The target is an ABC transporter ATP-binding protein from Lachnospiraceae.

Target sequence: MVEDLAATCNQLAIMHKGSFLYAGSMKNLAEEAQGKIWVCKVPDEEKAREVERKYRITSKQYVAGGLQLRVISEIQPELECMSVSATLEDAYIYFTNRYNK

Starting antibody Fv, with heavy (HC) and light (LC) chains each numbered sequentially: VH: EVQLQESGPSLVKPSQTLSLTCSVTGDSITTYYRSWIRKFPGNKLEYMGYIFVNGSTDYHPSLKSRISITRDTSKNQYYLQLNSVTTEDTATYYCARNTIDYWGQGTSVTVSS VL: DIVLTQSPATLSVTPGDSVSLSCRASQSEDSPFHWYQQKSHESPRLLIKYASQLASGIPSRFSGSGSGTDFTLSINSVETEDFGMYFCQQQDGFTPTFGGGTKLEIK

The predicted pose of the binder on its target:
């Protein structure tokens, strides 16, 4: 239910229910999510659904040998995962999840 | 504070198995993936492999046939085994967490007759 | 399949100089990119994480920049304690790749 974005050259504001959740540079938003984004390998859709029940995922991609899930987590999931760089989209989702709860 | 420390022999003969231990204090080895990395003479760094939080492993393709990384969570230790060593395996061996934040002090291993 | 090429291989400077070290990736990745310092007889120390974030405890004279294939480590006013090896590192999927290093030495 966050709608909200005003963006200028390098600045971003995120609003929810009339309050700013974030106002600042796009670079700083991405920095808050660094270390929180994971790419995880799972063998099939059944395992992927188990992961989706435990974690917020931002994408799912079919690959040779199974699926790759892009997972938001404060700590490493109990999966075969590697930390990846946060995109601005990742950071937006991470930030809104953190504050919507 | 998180600390990692390597231990094992400093001299190994060719064709033998190199066995190293990483002892961890300050956190649990099940909270982040753990790695072994080595530095050759001439300052070339090479990752060797990982052990992930779920216990699965991933190894450098050139080492896959002769490497094993294992752990003992009750001792908070993880291990490197490298079979069939040659003089080209002479290096300083490091254990590390996430390869981003904490490295052990390193242990120098010479492979020589 | 990423190859990281660091240049120059050796950089000789006088304390007080400002310098830049280059790392070029053979292809662009969205994977984490880091800089490490390694002094003689020490383990590597993380300097810059995620291309531009200063690691904990690292002096502000260090900074990182770049994206895509071109990354730069800058040291503003080199101090005598800064001499040593500098390595870049980037993940290629699950495989970390290291650059060959730049040696920063006293002129």
């Amino acid at each position: 239910m966050v709608e909200d974005l005003a963006a200028t050259c390098n600045q971003l504001a995120i609003m929810h229910k009339g309050s700013f959740l974030y106002a600042g540079s796009m670079k700083n938003l991405a920095e808050e999510a660094q270390g929180k984004i994971w790419v995880c390998k799972v063998p099939d859709e059944e395992k992927a659904r188990e992961v989706e029940r435990k974690y917020r995922i931002t994408s799912k991609q079919y690959v040779a040998g199974g699926l790759q899930l892009r997972v938001i987590s404060e700590i490493q999931p109990e999966l075969e995962c590697m930390s990846v760089s946060a995109t601005l989209e990742d950071a937006y989702i991470y930030f809104t999840n953190r504050y919507n709860k | 504070e998180v600390q990692l420390q390597e231990s094992g022999p400093s001299l190994v003969k060719p064709s033998q198995t190199l066995s190293l231990t990483c002892s961890v204090t300050g956190d649990s080895i099940t909270t982040y993936y753990r790695s072994w990395i080595r530095k050759f003479p001439g300052n070339k760094l090479e990752y060797m492999g990982y052990i992930f939080v779920n216990g699965s492993t991933d190894y450098h393709p050139s080492l896959k046939s002769r490497i094993s990384i294992t752990r003992d969570t009750s001792k908070n230790q993880y291990y490197l085994q490298l079979n069939s060593v040659t003089t080209e395996d002479t290096a300083t061996y490091y254990c590390a967490r996430n390869t981003i934040d904490y490295w052990g002090q390193g242990t120098s291993v010479t492979v020589s007759s | 399949d990423i190859v990281l090429t660091q240049s120059p291989a050796t950089l000789s400077v006088t304390p007080g100089d400002s310098v830049s070290l280059s790392c070029r990736a053979s292809q662009s990745e969205d994977s984490p990119f880091h800089w490490y310092q390694q002094k003689s007889h020490e383990s590597p120390r993380l300097l810059i994480k995620y291309a531009s974030q200063l690691a904990s405890g690292i002096p502000s004279r260090f900074s990182g920049s770049g994206s895509g294939t071109d990354f730069t480590l800058s040291i503003n006013s080199v101090e005598t304690e800064d001499f040593g090896m500098y390595f870049c590192q980037q993940q290629d999927g699950f495989t970390p790749t290291f650059g060959g290093g730049t040696k920063l030495e006293i002129k």

All structures and changes in binding described here are computed predictions rather than measurements.

The first variant carries HC V53P, in CDR-H2, where valine rests against target Gln76 and Glu78. In this binder, the substitution makes little difference to predicted binding, so the starting design remains the baseline. Proline keeps both contacts, while HC Tyr32 now meets target Gln76 and LC Tyr50 meets target Gly35. One compact nonpolar residue apparently stands in for another.

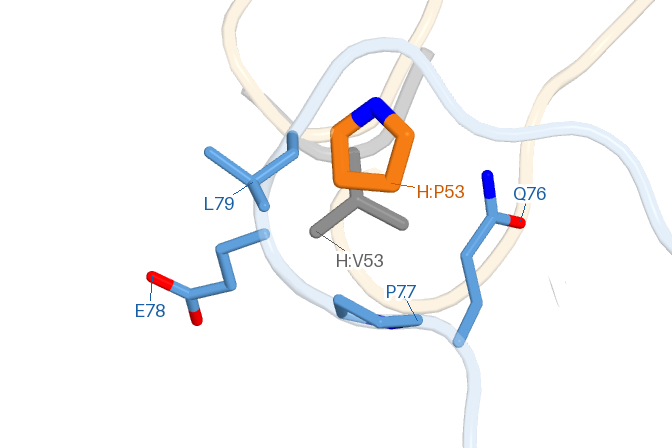
HC V53P beside target Gln76 and Glu78, with the old side chain gray, the new one orange and target residues blue. Each close-up shows one of several predicted models, with close polar atoms joined by dashes; the discussion ignores those that don't recur across predictions.

Next comes HC Y32N, in CDR-H1, replacing a tyrosine that only grazes target Gln76. The result is predicted to bind about as tightly as the baseline and is not kept. Asparagine grazes the same residue, suggesting that the ring contributes little in this design.

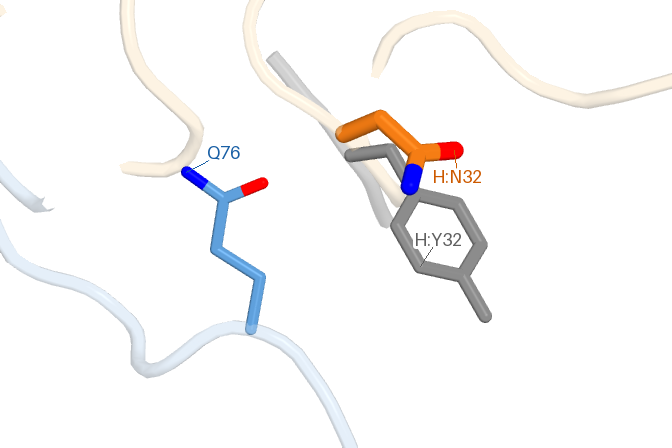
HC Y32N near target Gln76.

HC V53P returns alongside LC P96W, in CDR-L3. The valine touches target Gln76 and Glu78, whereas LC Pro96 has no consistent target contact. The pair yields a stronger predicted binder, which becomes the baseline. HC Pro53 and HC Tyr32 lie against target Gln76, and LC Trp96 brushes target Met82. Since HC V53P alone is neutral, the tryptophan probably matters, by itself or together with the proline. Its contact is so light that it may act by bracing neighboring loops.

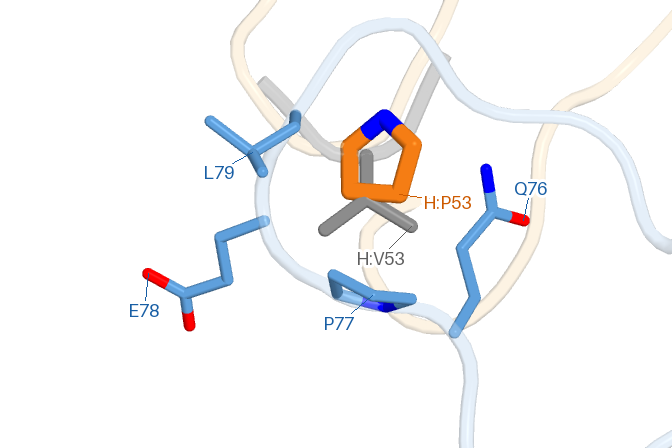
HC V53P beside target Gln76 through Leu79.

HC Y33I changes a CDR-H1 tyrosine that contacts target Gln76 and Met82 and makes a backbone hydrogen bond to the former. Here the substitution reduces predicted binding, and tyrosine stays. Isoleucine preserves those interactions, but neighboring HC Tyr32 loses a contact it has in the baseline with target Trp38. The broad ring may position the loop better than a branched side chain can.

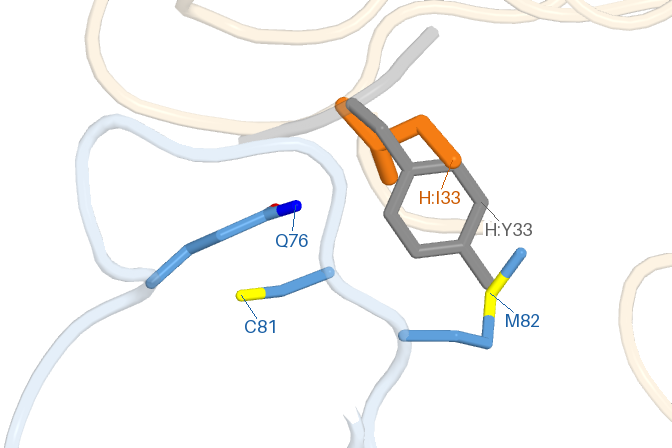
HC Y33I with target Gln76, Cys81 and Met82.

The next substitution, HC P53Y, puts a large aromatic residue where proline sits against target Gln76. This variant is predicted to bind far more loosely than the baseline and is dropped. It has no reliable bound arrangement to inspect. Because valine and proline both fit here, tyrosine may simply be too bulky.

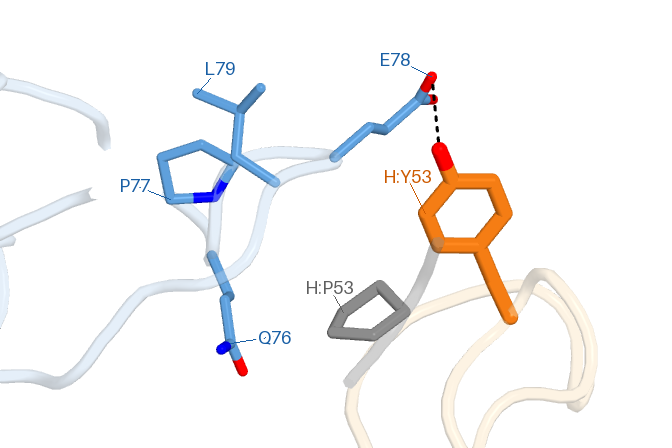
HC P53Y beside target Gln76 through Leu79.

LC G93N adds a side chain in CDR-L3, where glycine only skims target Met82. It leaves the antibody a stronger predicted binder and joins the baseline. Asparagine forms a hydrogen bond with target Gln68. Both side chains end in amides that can donate and accept hydrogen bonds, and this new pairing plausibly explains the gain.

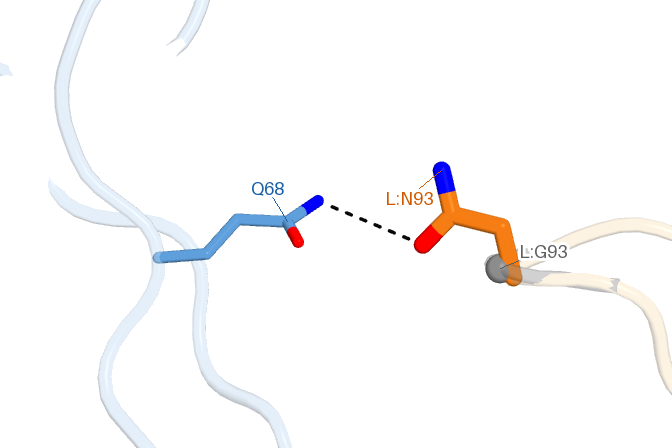
LC G93N with target Gln68.

HC N54F replaces a CDR-H2 asparagine that leans on target Leu79. In this binder, it sharply reduces predicted binding and is discarded. The antibody can no longer be placed on the target with confidence. Although phenylalanine seems a natural partner for leucine, the loop may need asparagine's smaller size or its ease in forming tight turns.

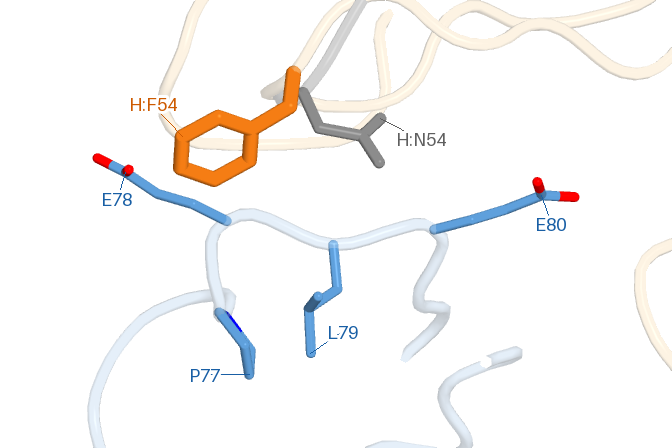
HC N54F, overlaid on the earlier design's pose, near target Pro77 through Glu80.

Under evaluation next is HC F52N, which removes a CDR-H2 ring spanning target Glu80, Cys81 and Met82. The resulting antibody is a much looser predicted binder, so the baseline stands. No dependable pose emerges. A small polar amide probably cannot replace the broad nonpolar face that covers this stretch of the target.

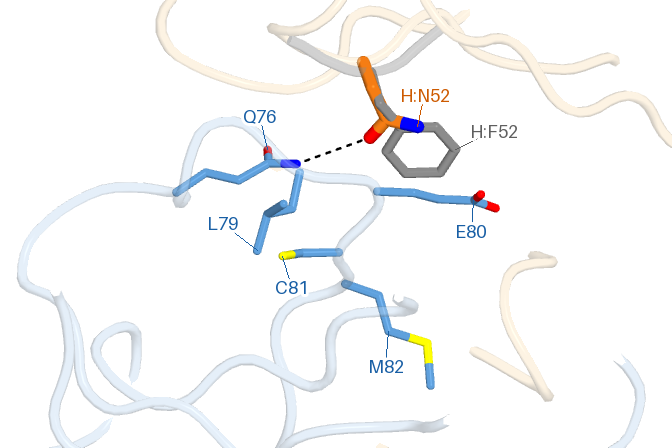
HC F52N with target Glu80, Cys81 and Met82.

HC T99I alters CDR-H3, where threonine makes only glancing contact with target Ser83. It makes the antibody a stronger predicted binder and is carried forward. Isoleucine touches that serine just as lightly, so the contacts do not explain the gain. Better nonpolar packing within the antibody is one possibility.

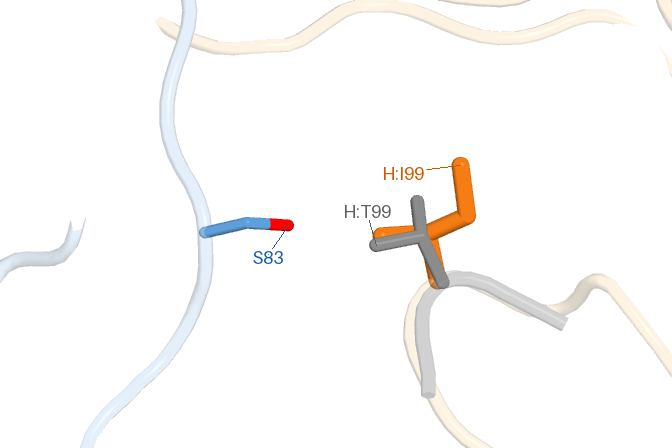
HC T99I near target Ser83.

LC F94M changes a CDR-L3 phenylalanine nestled among target Val39, Lys41, Glu80, Cys81 and Met82. The substitution greatly reduces predicted binding and is not kept. Methionine reaches only target Lys41 and Met82. Hydrophobicity alone seems insufficient, as a slim, flexible chain covers less of this patch than a flat ring.

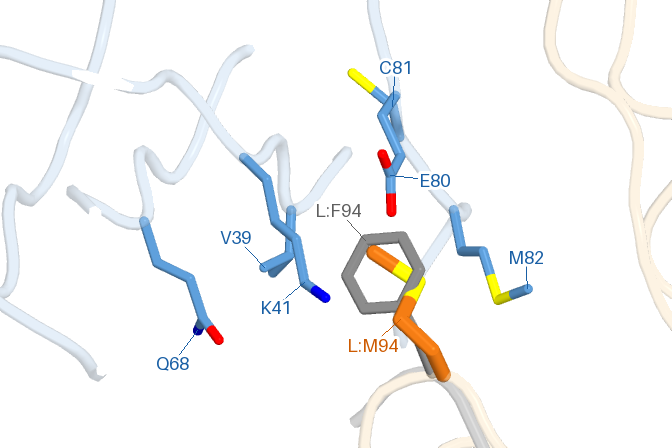
LC F94M among target Val39, Lys41 and Glu80 through Met82.

Two CDR-H1 substitutions, HC T31G and HC R34W, are evaluated together. The threonine scarcely reaches target Gln76, and the arginine has no lasting target contact. The variant is predicted to bind far more loosely than the baseline, and both are dropped. Neither new residue adds a contact. Meanwhile, HC Tyr32 leaves target Trp38 and Gln76, and HC Tyr33 loses its backbone hydrogen bond to target Gln76. Glycine's flexibility, tryptophan's bulk or both may disturb the loop.

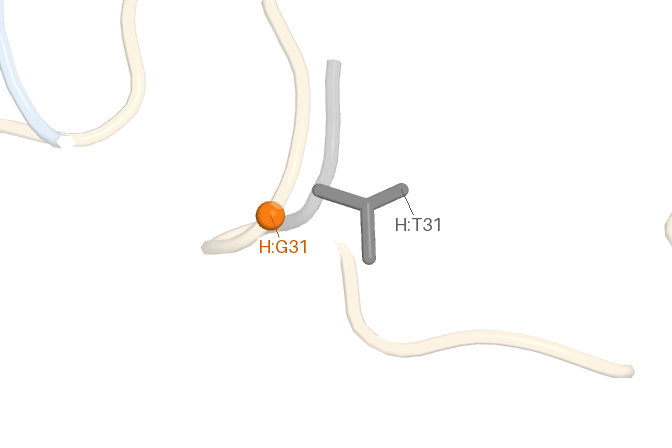
HC T31G, with no target residue close enough to draw.

HC S56T and HC D58Y come together in CDR-H2. In the baseline, the serine hydrogen-bonds to target Glu80, while the aspartate forms a salt bridge with target Lys41 despite lying near the like-charged Glu80. The pair leaves a much weaker predicted binder and is discarded. Threonine only brushes target Glu80, and tyrosine only brushes target Lys41 and Glu80. HC Pro53 picks up target Glu78, but LC Asn93 loses its bond to target Gln68 and LC Phe94 loses target Val39. The lost polar interactions probably outweigh any relief of repulsion, though the two substitutions' effects cannot be separated.

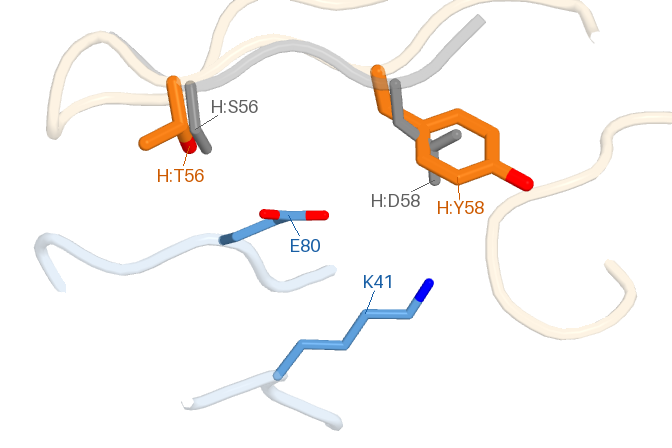
HC S56T and HC D58Y with target Lys41 and Glu80.

HC S56K changes just the serine that bonds to target Glu80. In this binder, it leaves predicted binding essentially unaltered, and serine stays. Lysine hardly touches the glutamate, so opposite charges do not guarantee a salt bridge. The hydrogen bond appears dispensable, unless lysine's charge compensates. That casts suspicion on HC D58Y in the previous variant, without proving it responsible.

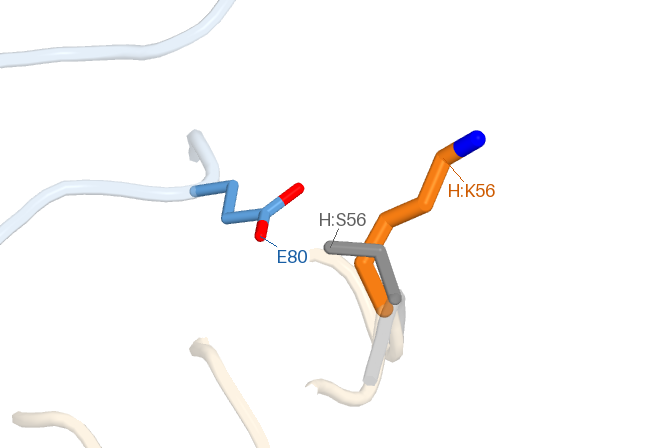
HC S56K near target Glu80.

Next is LC Y50R, in CDR-L2, where tyrosine lies against target Gln34 and Ser85 and hydrogen-bonds to target Ser83. The result is a far looser predicted binder than the baseline and is set aside. Arginine keeps target Gln34 and gains a salt bridge with target Glu31, but loses both serines. LC Trp96 settles against target Met82, while HC Tyr32 loses target Gln76 and HC Ser56 loses its bond to target Glu80. The new charge pair apparently cannot replace the fit of tyrosine's ring and hydroxyl.

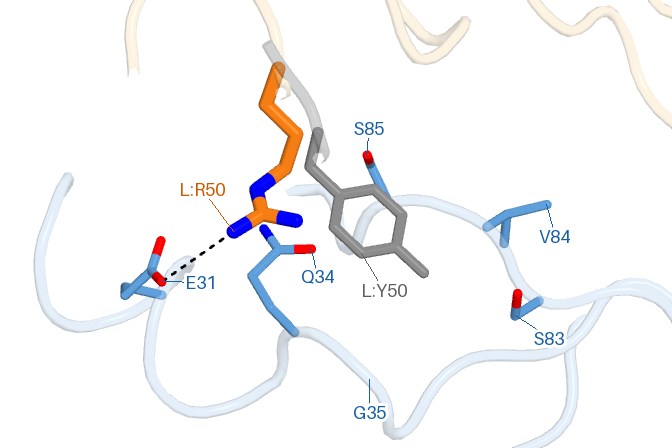
LC Y50R with target Glu31, Gln34, Ser83 and Ser85.

LC F94L revisits the phenylalanine touching target Val39, Lys41 and Glu80 through Met82. It leaves the antibody a much weaker predicted binder and is not kept. Its placement on the target is uncertain. Leucine, like methionine, is nonpolar but lacks a ring, strengthening the inference that aromatic shape matters here.

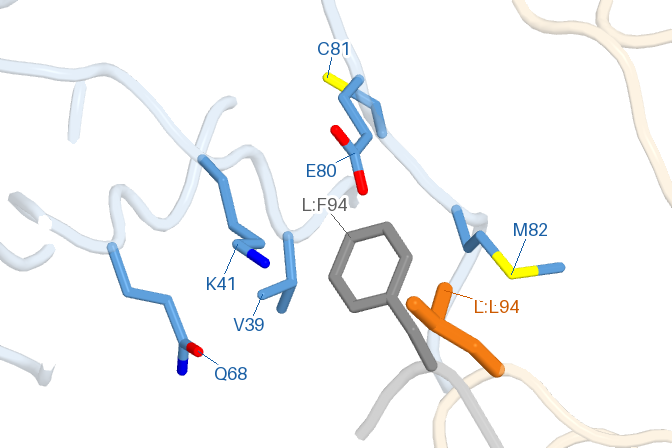
LC F94L among target Val39, Lys41 and Glu80 through Met82.

HC F52S puts serine in place of the phenylalanine covering target Glu80, Cys81 and Met82. The substitution severely reduces predicted binding and is dropped. No trustworthy bound structure results. As with asparagine, the likely cause is the loss of a large nonpolar surface.

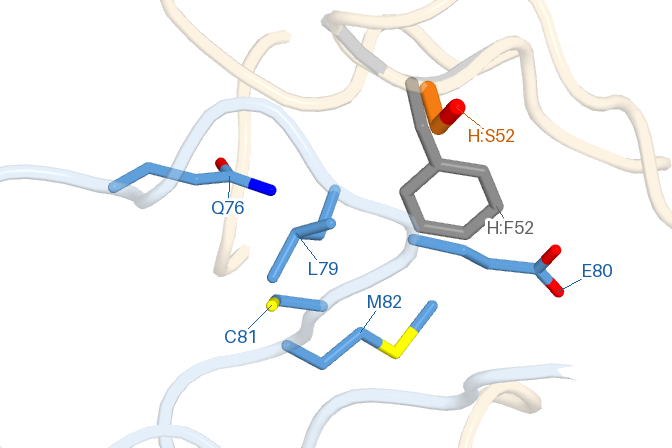
HC F52S, overlaid on the earlier design's pose, with target Glu80, Cys81 and Met82.

The best design combines HC V53P, HC T99I, LC G93N and LC P96W. It is predicted to bind far better than the starting antibody, with moderate confidence in the modelled interface.

Final sequences: VH: EVQLQESGPSLVKPSQTLSLTCSVTGDSITTYYRSWIRKFPGNKLEYMGYIFPNGSTDYHPSLKSRISITRDTSKNQYYLQLNSVTTEDTATYYCARNIIDYWGQGTSVTVSS VL: DIVLTQSPATLSVTPGDSVSLSCRASQSEDSPFHWYQQKSHESPRLLIKYASQLASGIPSRFSGSGSGTDFTLSINSVETEDFGMYFCQQQDNFTWTFGGGTKLEIK

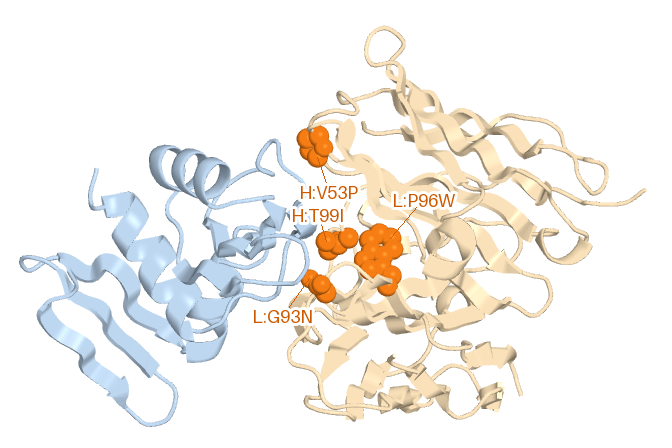
The final complex, with the target pale blue, the antibody pale orange and side chains that differ from the start as orange spheres.

Against this target, the predictions favor aromatic side chains around its Glu80 to Met82 stretch, especially HC Phe52 and LC Phe94, with HC Tyr33 and HC Tyr50 also meeting the methionine. They favor LC Tyr50 beside target Gln34, Ser83 and Ser85, and an undisturbed CDR-H1 against target Gln76. Among polar contacts, they support LC Asn93 bonding to target Gln68 and, less certainly, HC Asp58 pairing with target Lys41. HC Ile99 and probably LC Trp96 help despite little direct contact, while HC positions 32 and 56 each tolerate the one substitution tried alone there. The predictions argue against bulky rings in place of HC Pro53 or HC Asn54, and against trading the central aromatic residues for aliphatic, small polar or charged ones.